Mutations in a minibinder designed against a Bifidobacterium DUF58 protein

A methionine, with its long, flexible, sulfur-bearing side chain, marks one part of the largely helical site addressed here. The target is a DUF58 domain-containing protein from Bifidobacterium, possibly a single domain of it, and the binder is an 82-residue miniprotein. All structures and binding outcomes are predictions, with no affinity measurements behind them.

Target sequence: PSSAKADSLMIRQYEATCRTDTSLTLSVDESDYASREEFEMAVSIHASIGVQCLLQYRPLYVHVGKAHTQPHDAMSFLDATSAIVFQQDFTASLVDGTLQHSANASLYVVTVGSKKTLSRITRMARALPQSARCIVLQADIGMTCSIRRCANCTVITIGKLNDLPLMLGVVP

Starting binder: SKEEAKKKLEEVLKEFEEFVKKAKKKLKKKGKGKKARKLRRRIRKAFRKYAKKILKIAKTGNVNVIAAFFRFFKLARELARR

Predicted starting complex, target first:
Amino acid sequence: PSSAKADSLMIRQYEATCRTDTSLTLSVDESDYASREEFEMAVSIHASIGVQCLLQYRPLYVHVGKAHTQPHDAMSFLDATSAIVFQQDFTASLVDGTLQHSANASLYVVTVGSKKTLSRITRMARALPQSARCIVLQADIGMTCSIRRCANCTVITIGKLNDLPLMLGVVP
Amino acid sequence: SKEEAKKKLEEVLKEFEEFVKKAKKKLKKKGKGKKARKLRRRIRKAFRKYAKKILKIAKTGNVNVIAAFFRFFKLARELARR
């Protein structure tokens, strides 16, 4: 088990599922985050995953607060992502917009903060299609990174910058 | 080659880190006026320039970019907050 094998598995997965639609959602609710610093880490998690999907030519549906887009190139996605801020008047459920605009995605990736509790993550996960893969990335600055199952999704805790590539290399 | 691409990515990231360091210094001194707004426009142009370099290298070398963009974007957002 080397990093070369993990990289190879990701490439083969892409080649086998190159038409797999990915829904990428970021929580911008200030109450989901312990700090602005944690939010900035979550934005960076979101951005890095989206860029990689676009470089792999995977269809990408992006949901950030009330914005629902389908970027076709990495630069337009990065420009939009660089402008993300908290949305204090956001009242819609985190996944409602996702389902309205990308209900048939085969992979759902949702990035949240440390204040999104397990019960809220479970409720969110139950609202997503059971046939799809669901990955929740929880930004929790200072927490030891981990992977766990929660209802029908995989929850990955990211505590610092280097955790993300490490944890994504081992996601089933 | 993939090894060559990884080396180029690190070089570009180091250049961007130095740019951010210098830009933070200048923003601290210029405050909120017209000069600060001009500097922020230059910074946005630089963000796009470096992002394009990283994307080109990754595409040419067929290299996974998650780690590189995580590092890059963290720096970019730190600068934008100023």

Each round is compared with the parent sequence, the best design so far, which is replaced only when the prediction improves. Mutations always refer to the binder.

1. Leu55Ile, in helix 2, leaves predicted binding essentially unchanged. Isoleucine still touches the target's own Leu55 but gives up target Ala74 and Met75, so those contacts appear dispensable.

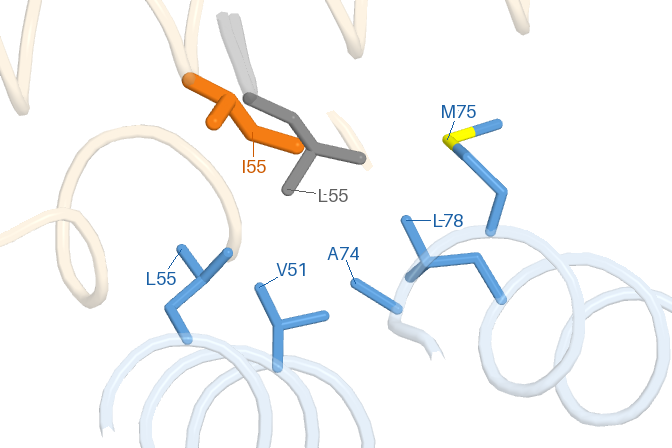
Leu55Ile near target Leu55, Ala74 and Met75, with the old side chain gray, the new one orange and target residues blue. The close-ups each come from a single predicted structure, whose polar contacts are dashed; a bond that most other predictions lack is treated as absent in the text.

2. Arg48Lys, also in helix 2, is predicted to destabilize the complex. Both side chains lie against target Met75, but lysine loses the salt bridge to target Asp79, and several helix 3 contacts disappear too. Positive charge alone seems insufficient; arginine's reach and broad guanidinium group probably matter.

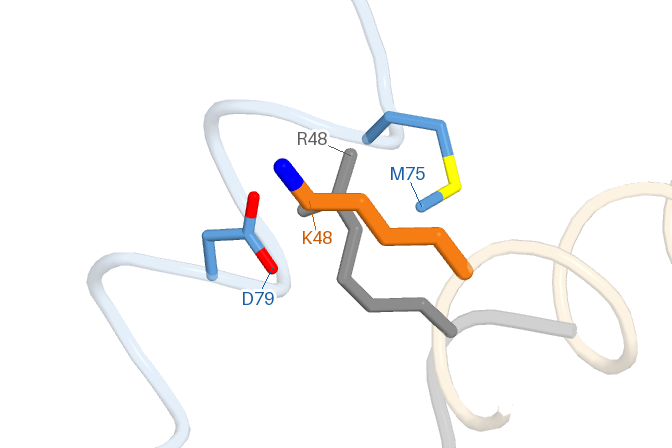
Arg48Lys beside target Met75 and Asp79.

3. With Ala80Leu, in helix 3, the modelled interaction gets much stronger. Alanine has no lasting target contact and leucine only grazes target Ser82, too little to explain the gain. The effect may be indirect, since binder Arg44 and Arg77 make new contacts with Ser82, and binder Phe47 with target Leu78. This variant becomes the parent sequence.

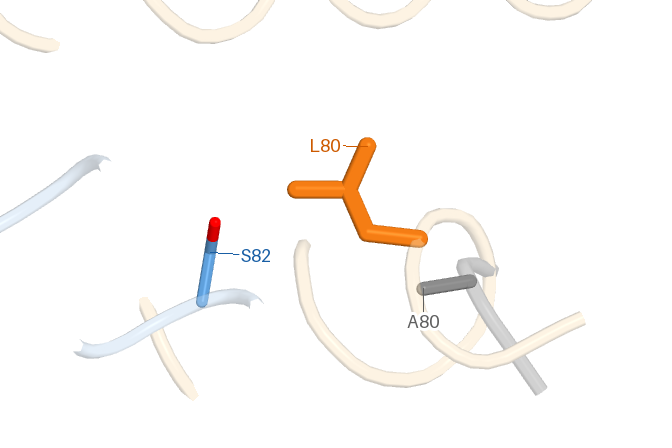
Ala80Leu beside target Ser82.

4. The Ala51Val variant is predicted to bind more weakly. Either residue rests on target Met75 from helix 2, but with valine, binder Val65 and Phe70 lose packing against target Gln52 and Ser44, respectively. The branched side chain may crowd a close fit.

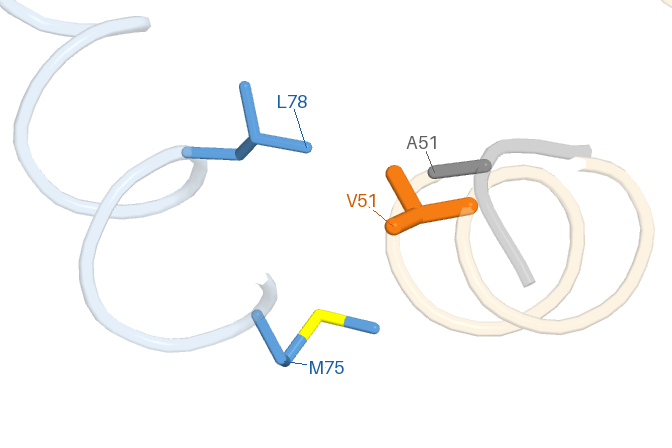
Ala51Val near target Met75 and Leu78.

5. Phe70Lys, in helix 3, is predicted to destabilize the complex severely. The ring lies among target Met41, Ser44, Ile45, Ile158, Leu161 and Leu164, whereas lysine retains only Leu161 and adds a hydrogen bond to Asn162. That bond appears poor compensation for vacating a mostly hydrophobic pocket.

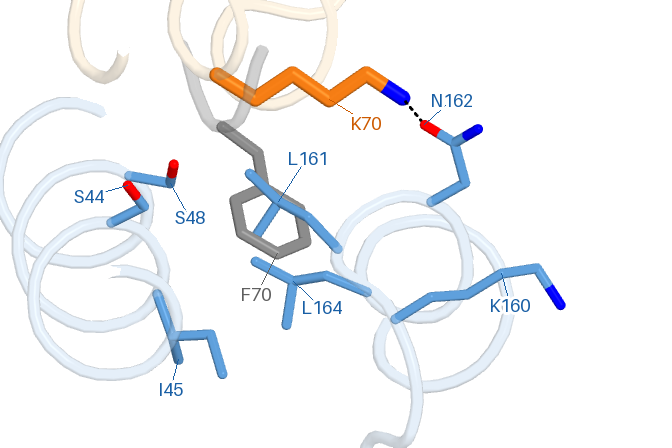
Phe70Lys among target Ser44, Ile45, Leu161, Asn162 and Leu164.

6. Leu80Phe makes no appreciable difference to the modelled interaction. The ring sits more fully against target Ser82 than leucine does, yet either large nonpolar residue seems adequate. Leu80 stays.

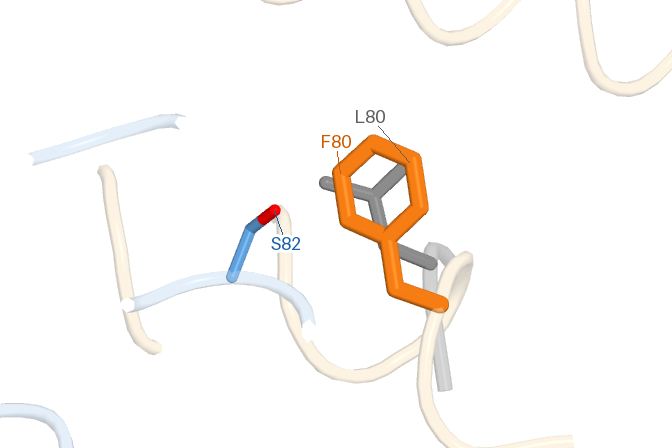
Leu80Phe beside target Ser82.

7. Phe69Ile, in helix 3, is predicted to stabilize the complex. Isoleucine preserves the contacts with target Ser48, Val51 and Leu78 and adds Ala47, suggesting that a compact aliphatic group fits between these helical residues better than a flat ring. Ile69 joins the parent sequence.

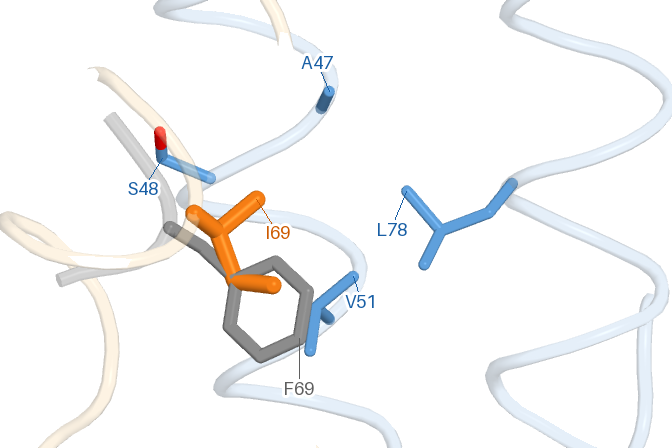
Phe69Ile among target Ala47, Ser48, Val51 and Leu78.

8. After Arg81Asn, near the end of helix 3, predicted binding is about the same. Arginine lies close to the like-charged target Arg36, while asparagine merely brushes target Glu40 and Ser82. Removing the apparent repulsion brings no clear benefit, so arginine remains.

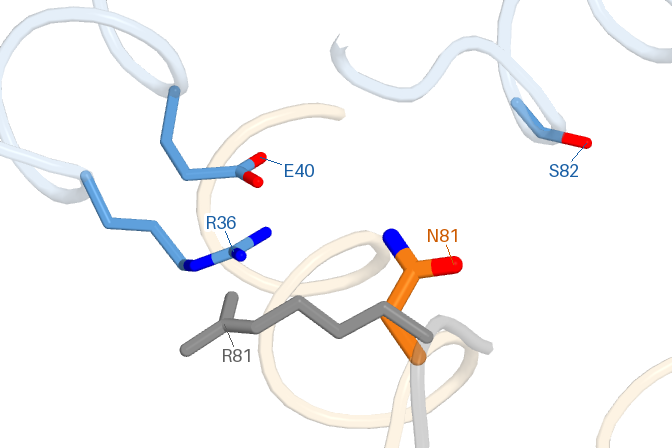
Arg81Asn near target Arg36, Glu40 and Ser82.

9. Ile66Leu, early in helix 3, is neutral for the modelled interaction. The backbone hydrogen bond to target Ser48 persists, as does packing on Ser48 and Gln52, while contact with target Leu164 gives way to Ile49 and Leu168. This looks like an even exchange of hydrophobic partners.

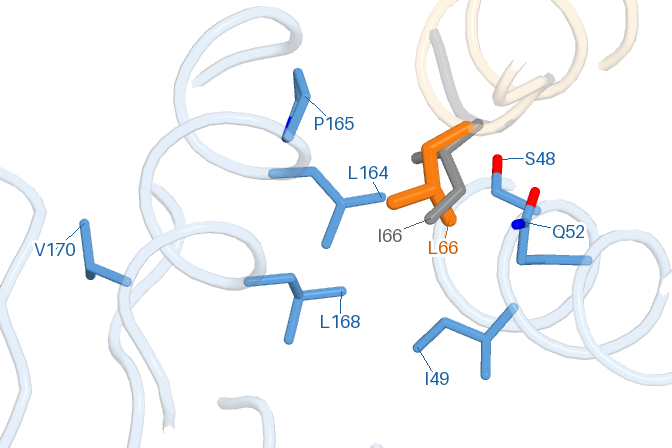
Ile66Leu among target Ser48, Ile49, Gln52, Leu164 and Leu168.

10. With Phe73Ile + Arg77Tyr, both in helix 3, the binder is predicted to bind far more weakly. Its pose shifts, and position 73 trades a broad seat on target Val43, Ser44, Ala47, Leu78, Thr81 and Ser82 for Ser48 and Val51. Tyrosine lies against target Val43, Ala47 and Ser82, but lacks arginine's salt bridge to Glu40 and hydrogen bonds to the backbone of Ser82 and Ile84. Either loss could be costly, and their shares cannot be separated.

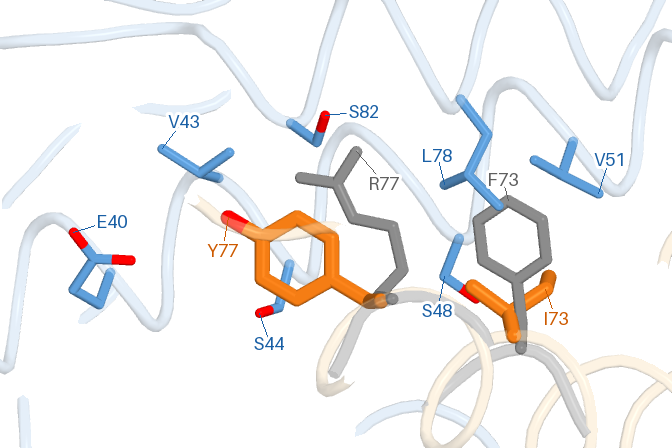
Phe73Ile + Arg77Tyr near target Glu40, Val43, Ser48 and Ser82, with the old binder laid onto the new pose.

11. Ile69Val has little effect on predicted stability. The shorter side chain no longer reaches target Leu78 but still covers Ala47, Ser48 and Val51, which apparently suffices. The parent sequence keeps isoleucine.

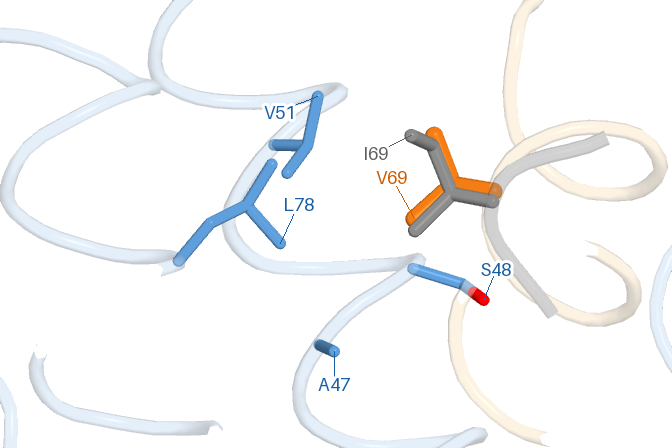
Ile69Val among target Ala47, Ser48, Val51 and Leu78.

12. With Ile69Ser, the modelled interaction gets much weaker. Serine scarcely reaches target Ser48 and leaves Ala47, Val51 and Leu78 altogether. Given that valine is tolerated, the likely requirement is enough nonpolar bulk to cover this patch.

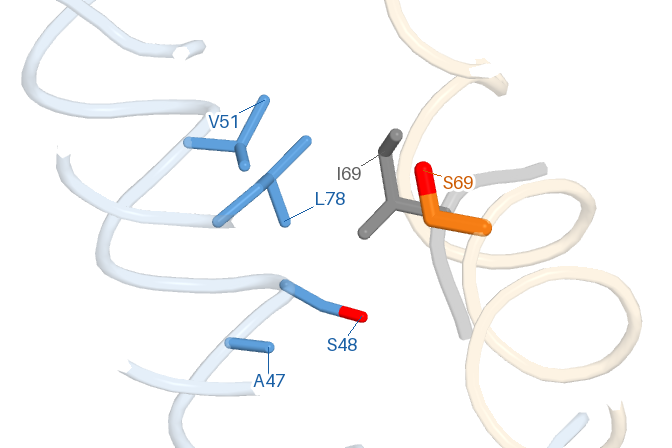
Ile69Ser among target Ala47, Ser48, Val51 and Leu78.

13. Lys59Glu, in helix 2, leaves the modelled interaction much as it was. Lysine has no persistent target partner in the parent sequence, and glutamate simply leans on target Leu55. The sign of the charge seems unimportant here.

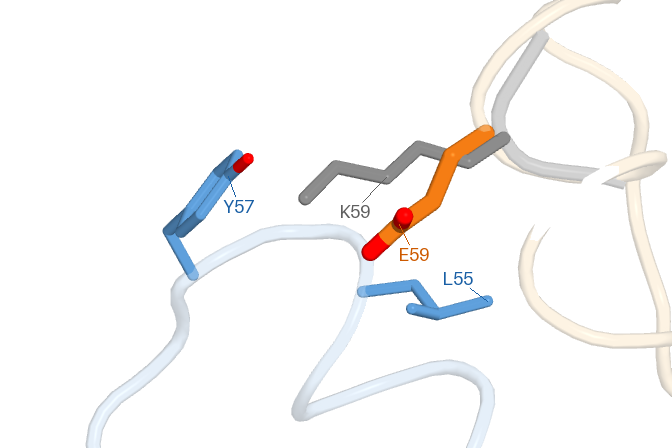
Lys59Glu near target Leu55 and Tyr57.

14. The Lys74Leu + Arg82Ala variant is predicted to bind more tightly. In helix 3, Lys74 only skims target Ser44, whereas leucine packs against it and makes a backbone hydrogen bond with it. Position 82, at the binder's terminus, stays clear of the target with either residue. Elsewhere, binder Lys6 meets target Pro172 and binder Asn64 meets target Gln52. Leucine is the more visible contributor, but the mutations are not tested apart, and both enter the parent sequence.

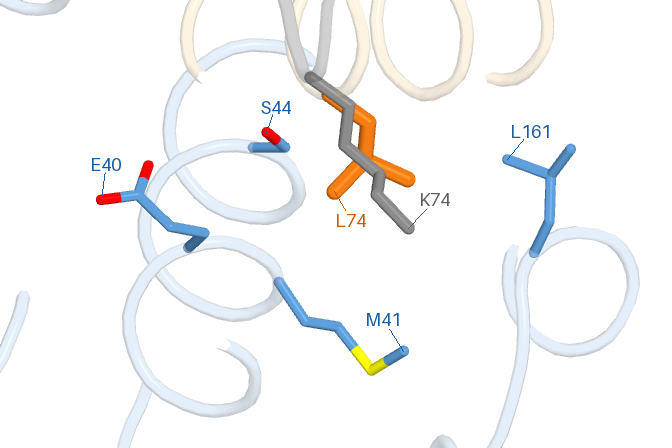
Lys74Leu near target Glu40, Met41, Ser44 and Leu161.

15. Val65Ile + Leu74Lys, both in helix 3, is predicted to destabilize the complex. Ile65 keeps target Val51 and Leu55 but loses valine's packing and backbone hydrogen bond with Gln52. Lys74 again makes only glancing contact with target Ser44, and binder Ile69 and Phe73 lose contact with target Leu78 and Ser44, respectively. The result is consistent with a preference for Leu74, though Ile65 may also be responsible.

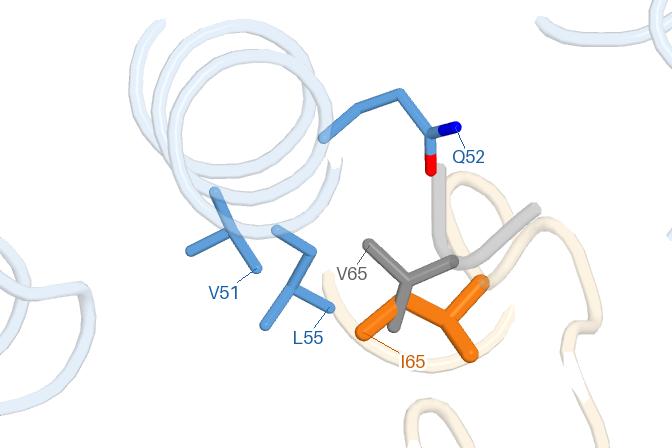
Val65Ile beside target Val51, Gln52 and Leu55.

The best design is that of round 14, which carries Phe69Ile + Lys74Leu + Ala80Leu + Arg82Ala. It is predicted to bind far more tightly than the starting binder, with a confidently modelled interface.

Final binder: SKEEAKKKLEEVLKEFEEFVKKAKKKLKKKGKGKKARKLRRRIRKAFRKYAKKILKIAKTGNVNVIAAIFRFFLLARELLRA

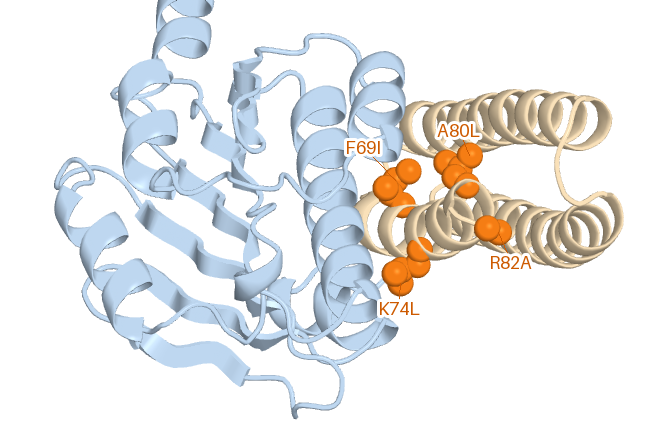
The final complex, with the target pale blue, the binder pale orange and side chains that differ from the start as orange spheres.

For this target, the predictions favor a hydrophobic face on binder helix 3: phenylalanine at 70 in the pocket around target Met41, Ile45, Leu161 and Leu164, isoleucine or valine at 69, and isoleucine or leucine at 66. Leucine or phenylalanine is favored over alanine at 80, perhaps indirectly. On helix 2, the models prefer a small Ala51 against target Met75 and Arg48 paired with target Asp79. Phe73, Arg77 paired with target Glu40, Val65 and Leu74 also appear worth keeping, although the evidence comes from combined mutations. Binder positions 55, 59 and 81 tolerate the substitutions tried. The predictions argue most strongly against lysine at 70, serine at 69 and replacing Phe73 and Arg77 together, and also against lysine at 48 or valine at 51.